Scientist: The surface this nanobody covers is a hydrophobic patch of helix and strand, edged by acidic residues, on a DUF1980 domain-containing protein from Anaeromicropila herbilytica.

The target is: MDSATAESNSVEEEEQSTEEQSALEGLDKNKKTIKVSDDNFYEWLDELYSNTSKYEGYQIQMKGFVYKDSTVMKKNEFALARMLMSCCVADLVPCGPLCTYDKAIDLKKDHWIIITGILHKGEYEGEVEPQIEIKSIKNAMKPKDEYIYPSGY

The starting nanobody is: QVQLVESGGGLVQAGGSLRLSCAASGRIFIPPAMGWFRQAPGKEREIVGAINGLSDSTYYADSVRGRVTISRDYAQNTVYLQMNSLKPEDTAVYYCAADRKSLSRIPVRESEYHYWGQGTQVTVSS

Structure prediction before any mutation:
Amino acid sequence: MDSATAESNSVEEEEQSTEEQSALEGLDKNKKTIKVSDDNFYEWLDELYSNTSKYEGYQIQMKGFVYKDSTVMKKNEFALARMLMSCCVADLVPCGPLCTYDKAIDLKKDHWIIITGILHKGEYEGEVEPQIEIKSIKNAMKPKDEYIYPSGY
Amino acid sequence: QVQLVESGGGLVQAGGSLRLSCAASGRIFIPPAMGWFRQAPGKEREIVGAINGLSDSTYYADSVRGRVTISRDYAQNTVYLQMNSLKPEDTAVYYCAADRKSLSRIPVRESEYHYWGQGTQVTVSS
């Protein structure tokens, strides 16, 4: 059910919620799996950060590039990222969930991969965030539309 | 280790302008929604305005509409509050706040913000 554009704490936004609304594309509640496409990477990011506990233990498949920043990541960590394209190209920034992987140090920065992993409710400085425990990685080709875009662009 | 550091506060004459900055640092893989709040002496803390995490969509409280502008530097994780035509009633401690979970919304309630700066004093003299 699209019950609404109930106004809560934000300027008008269209959002599906509740049990009656259809799930985001790629969700299988029975198998507890999520397959993220090139077209809904941003929407899944939003959902995973907004409702982290809902997806504890789900298997997720995503495509993105390897983002590393040793100032804030351990050697067994990387982010599976895409670049956010805002209204100004000069403001491209990497966005994506943190991943843990024993062989992360062997991954090359900026390489495109498809990961399969298990979602966990992680914690950073007392705040919940989604984290993915990597189970397998495949090399991938950069998608035709490599950027993520804010809703309404 | 997510930290918000406000700067740019101070004393300004009525009718003047002031630009506040809020730099966010730490592990930020998703640009957060950012808000500016203020608390005048004897008053409850109130929203001044906010900006969406992934776009330049903004919200401004009625009390400041037309006099303030929020802008953002995504690469530096910095948000600015430009205040013009300042009045003595704008005197307050101004707080920057961030919410890492709001990608498609502009949070307007104080309770939706998880990270807060320590505040910067703005004093508008007559």

Colleague: The structures and binding effects here may be plausible, but all are computed rather than measured. Numbering is sequential along each chain, with no antibody scheme. Each variant is compared with the parent, the best design so far.

Scientist: What do S104D, I106L and V108A do in CDR3?

Colleague: They come out far behind in the prediction, with no reliable placement on the target. Only Ser104 has a steady contact beforehand, a hydrogen bond to target Asp46. An aspartate there may be repelled, though the three changes aren't separated.

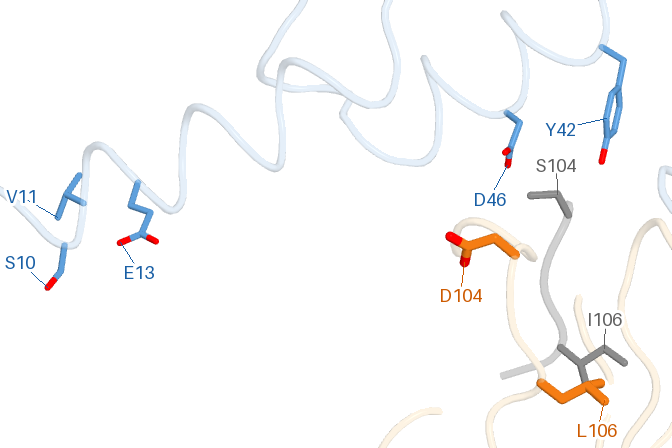
S104D and I106L near target Tyr42 and Asp46, with old side chains gray, new ones orange and target residues blue. Each close-up shows one of several predicted models, with close polar atoms joined by dashes; only those that persist from model to model count as bonds in the text.

Scientist: And P31Y, in CDR1?

Colleague: It scores far below the parent. Pro31 rests against target Val93 and Cys95, whereas tyrosine yields no convincing complex. Its ring may be too large, or the loop may need proline's rigidity.

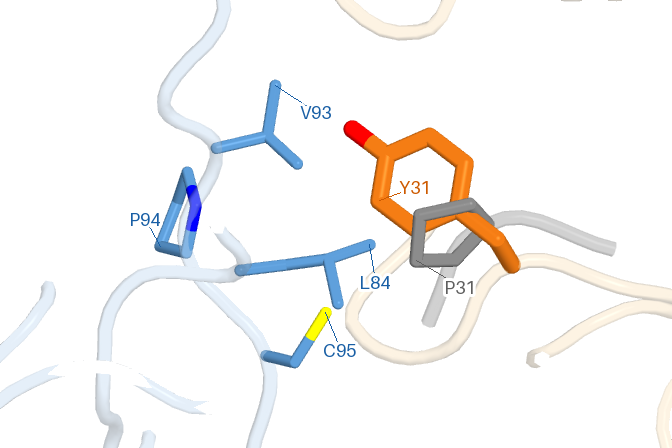
P31Y beside target Leu84, Val93, Pro94 and Cys95.

Scientist: What about I30V, next door?

Colleague: That comes out ahead in the prediction and becomes the parent. Val30 keeps isoleucine's contacts with target Leu45 and Tyr49 and adds Cys95, although binder Gln1 loses its packing against target Glu125. Being one carbon smaller may let it settle more snugly.

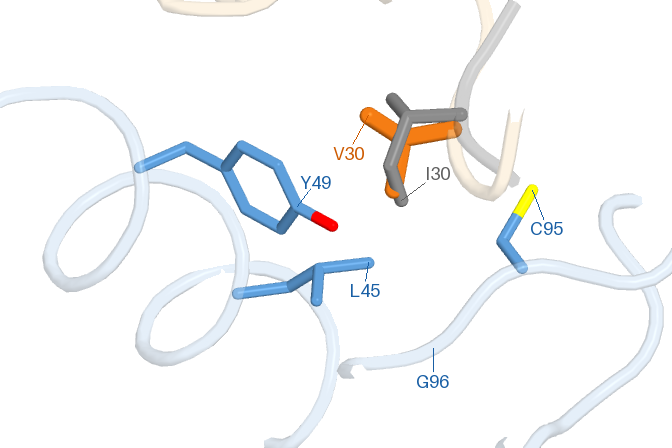
I30V among target Leu45, Tyr49, Cys95 and Gly96.

Scientist: How do F29A, V30L and S104H fare together?

Colleague: They are computed to be strongly unfavorable, leaving the binding mode uncertain. In the parent, Phe29 lies against target Met73 and Leu98, Val30 sits between helix and strand, and Ser104 bonds to target Asp46. Alanine could leave a cavity and the larger residues could crowd, but none can be singled out.

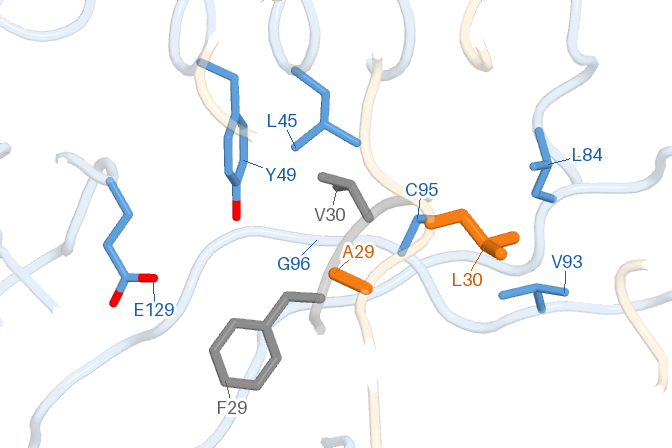
F29A and V30L laid onto the parent's pose, near target Leu45, Tyr49 and Cys95.

Scientist: What happens with R100Y in CDR3?

Colleague: The variant falls far behind in the prediction. Arg100 forms salt bridges with target Glu127 and Glu129, and with tyrosine no dependable pose emerges. This acidic edge probably needs a positive partner.

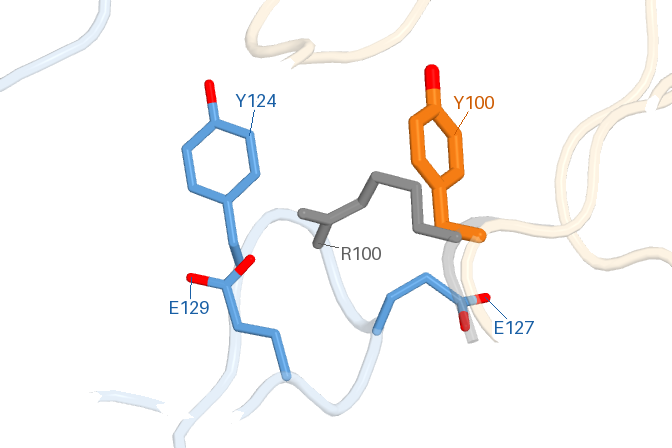
R100Y with target Tyr124, Glu127 and Glu129.

Scientist: And S104N alone?

Colleague: It scores below the parent. Asn104 retains serine's hydrogen bonding to target Asp46, packs against it and also bonds to target Tyr42. These richer contacts don't explain the loss.

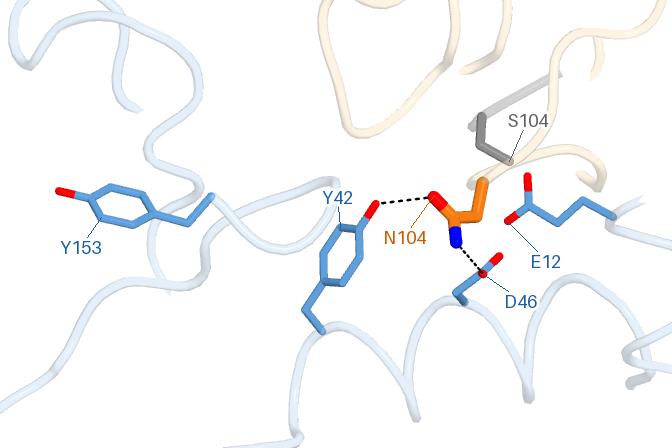
S104N near target Tyr42, Asp46 and Tyr153.

Scientist: Back in CDR1, what does F29L do?

Colleague: It is computed to be favorable and is carried forward with I30V. Leu29 keeps the contact with target Leu98 and the backbone hydrogen bond to Gly96, while trading Met73 for Tyr67 and Ala79. A branched side chain may fit this hydrophobic spot better than a flat ring. Binder Arg27 also reaches target Leu98, and binder Arg100 bonds to the backbone of target Tyr124.

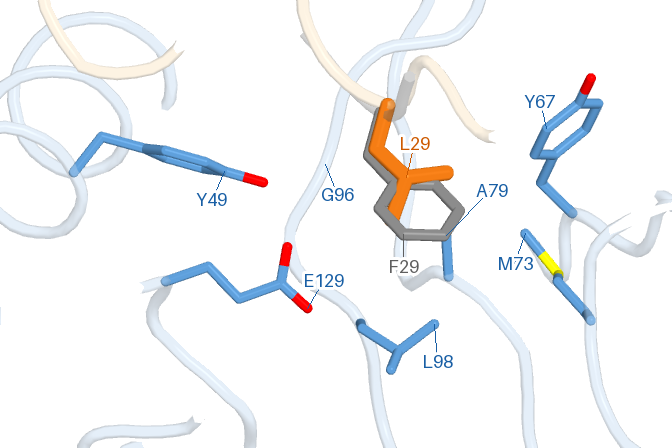
F29L among target Tyr67, Met73, Ala79, Gly96 and Leu98.

Scientist: What about R27N, L29V and Y115R?

Colleague: Together they score far below the parent, and no clear docking remains. Besides shortening Leu29, they replace Arg27, which forms a salt bridge with target Glu129, and CDR3's Tyr115, which hydrogen-bonds to target Glu125. Any of these could matter.

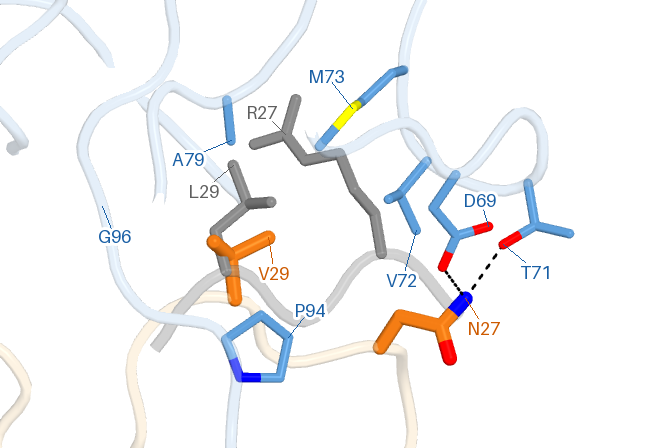
L29V and R27N near target Val72, Met73 and Ala79.

Scientist: Suppose D56N in CDR2 joins K101I and L103R in CDR3?

Colleague: That variant comes out behind in the prediction. Position 56 stays peripheral, and Ile101 packs against target Tyr49 and Ser50, which lysine only grazes. But Arg103 gives up leucine's contacts with target Asp46 and Tyr49, and binder Leu29 loses target Tyr67 and Ala79. The lost packing may outweigh new polar bonds elsewhere.

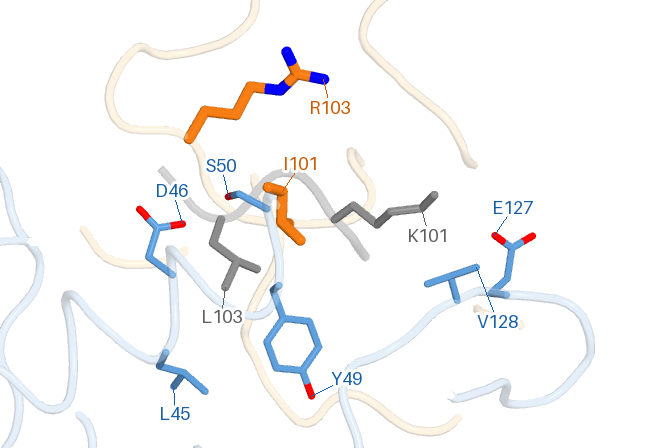
K101I and L103R beside target Asp46, Tyr49 and Ser50.

Scientist: And R105S?

Colleague: It scores about level with the parent, so it isn't kept. Neither side chain makes a lasting target contact from this CDR3 position.

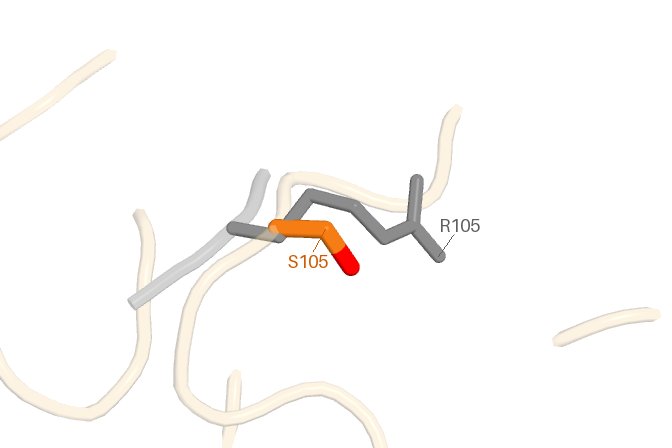
R105S, with no target residue close enough to draw.

Scientist: How about G26L, S57R and R100S, one in each CDR?

Colleague: The combination is computed to be highly unfavorable, and the pose shifts. Position 26 remains marginal, Arg57 gains a hydrogen bond to the backbone of target Tyr153, and Ser100 loses the salt bridges to target Glu127 and Glu129. That loss is a plausible cause given R100Y, though it isn't isolated here.

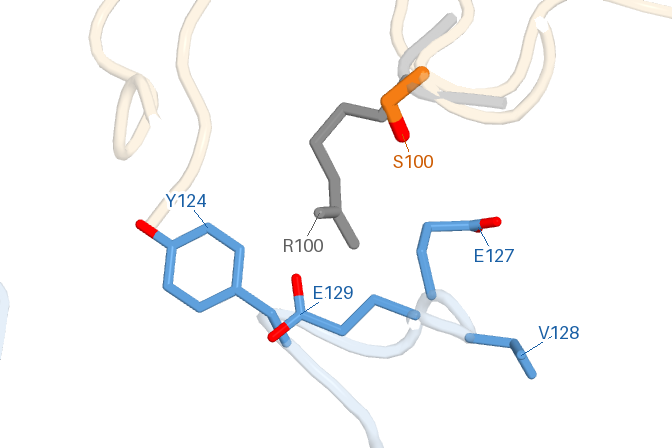
R100S with target Tyr124, Glu127 and Glu129.

Scientist: What does D56G do?

Colleague: It is computed to be roughly neutral, and the parent stays. Asp56 only brushes target Cys87 and Cys88, and glycine has no steady contact, so there seems little to lose.

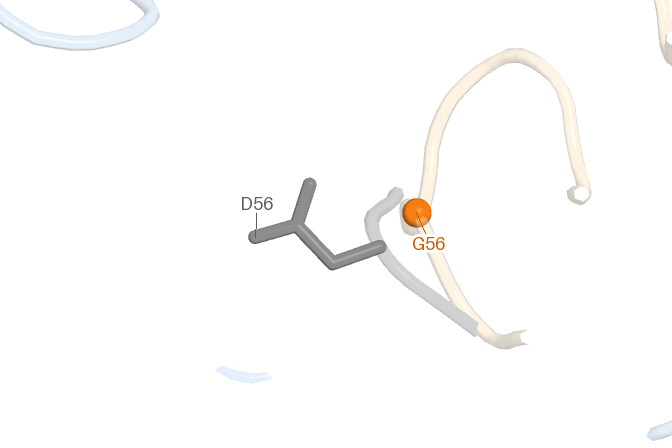
D56G with the old binder laid onto the new pose and no target residue near enough to draw.

Scientist: And P31S?

Colleague: That scores below the parent. Pro31 packs against target Cys95, while serine merely skims it and Leu84. With both a small polar residue and a large aromatic one trailing, proline's compact, rigid ring looks well suited here.

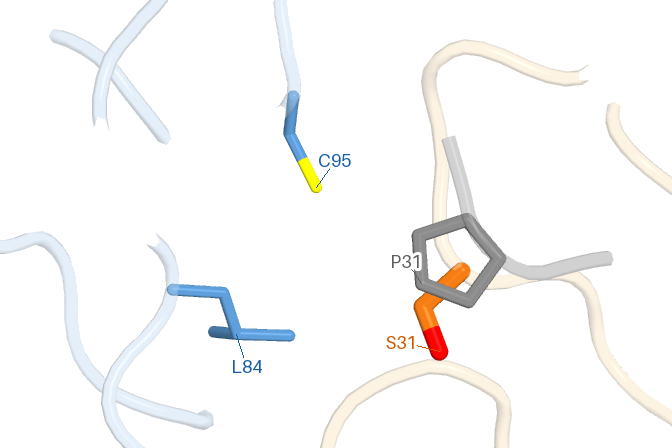
P31S beside target Leu84 and Cys95.

Scientist: What happens with R27Y?

Colleague: It comes out far behind in the prediction. Arg27 lies along target Val72, Leu98 and Tyr124 and pairs with Glu129. Tyrosine loses the salt bridge and hardly reaches Val72 and Tyr124, while binder Val30 loses target Leu45. Arginine apparently supplies both a long stem for packing and a charged tip.

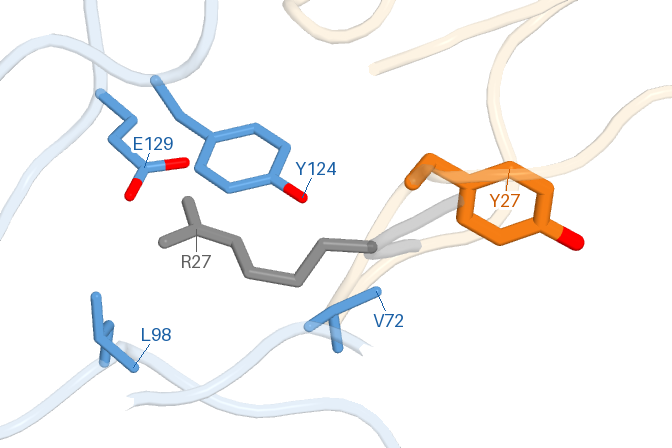
R27Y among target Val72, Leu98, Tyr124 and Glu129.

Scientist: And K101R?

Colleague: The two come out about even in the prediction, so lysine stays. Arginine packs against target Glu127, which lysine only grazes, but the charge is unchanged and no salt bridge appears.

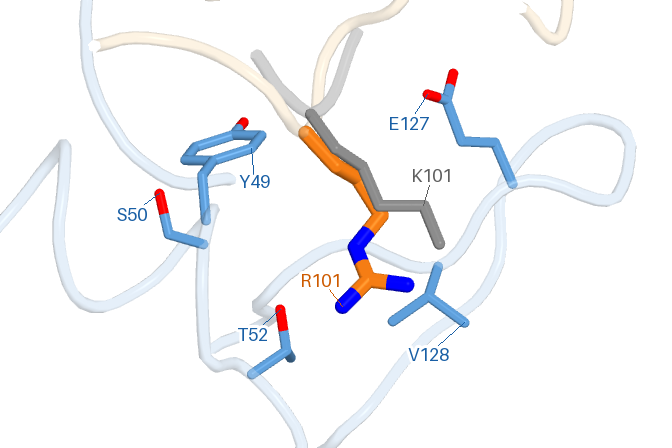
K101R near target Tyr49, Ser50 and Glu127.

Scientist: What about I28L and M34V in CDR1, with P107L in CDR3?

Colleague: This variant scores above the parent and replaces it. None of the old residues touches the target steadily, and of the new ones only Leu28 brushes target Tyr49. Binder Arg100 now packs against and hydrogen-bonds to Tyr49, giving up its bond to target Tyr124, and binder Tyr115 gains packing on target Glu127. The benefit may come through loop shape, with no single change identifiable as the cause.

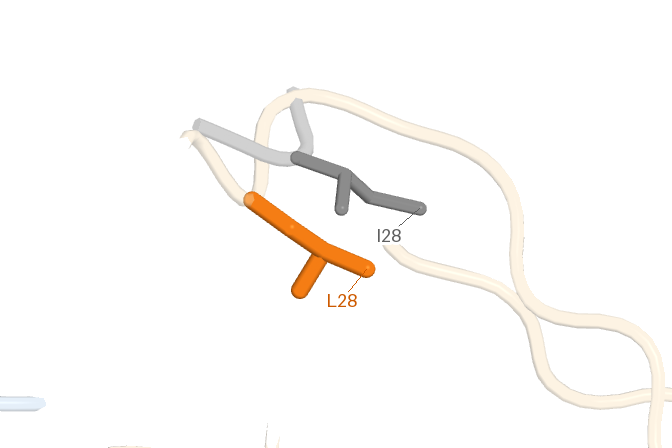
I28L, with no target residue within drawing range.

Scientist: How do R27N, S55L and R100Q fare?

Colleague: They are computed to be very unfavorable, with no trustworthy pose. Neutral amides replace the arginines that pair with target Glu127 and Glu129, and leucine replaces a CDR2 serine lying against target Ser151. Losing the charges probably hurts, judging from the single changes at 27 and 100.

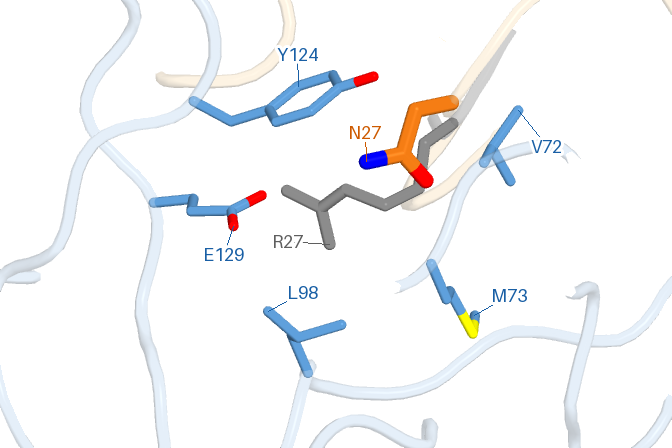
R27N laid onto the parent's pose, near target Val72, Met73, Leu98, Tyr124 and Glu129.

Scientist: Which design is best overall?

Colleague: The one carrying I28L, F29L, I30V, M34V and P107L. It comes out far ahead of the start in the prediction, with a confidently modelled interface.

Its sequence is: QVQLVESGGGLVQAGGSLRLSCAASGRLLVPPAVGWFRQAPGKEREIVGAINGLSDSTYYADSVRGRVTISRDYAQNTVYLQMNSLKPEDTAVYYCAADRKSLSRILVRESEYHYWGQGTQVTVSS

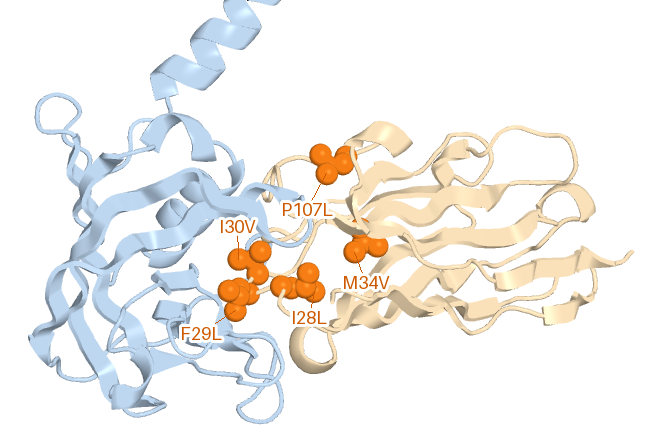
The final complex, with the target pale blue, the binder pale orange and side chains that differ from the start as orange spheres.

Scientist: So what does this target want from a binder?

Colleague: The predictions favor compact hydrophobic side chains in CDR1: Leu29 against target Tyr67, Met73, Ala79 and Leu98, Val30 against target Leu45 and Tyr49, and Pro31 against target Cys95. They also favor Arg27 and Arg100, which combine packing with salt bridges to target Glu129 and, for Arg100, Glu127.

They disfavor replacing either arginine with a neutral residue, exchanging Pro31 for tyrosine or serine, and putting asparagine at binder position 104, despite its added hydrogen bonds. Binder positions 56, 101 and 105 tolerate the single changes tried, without predicted gain.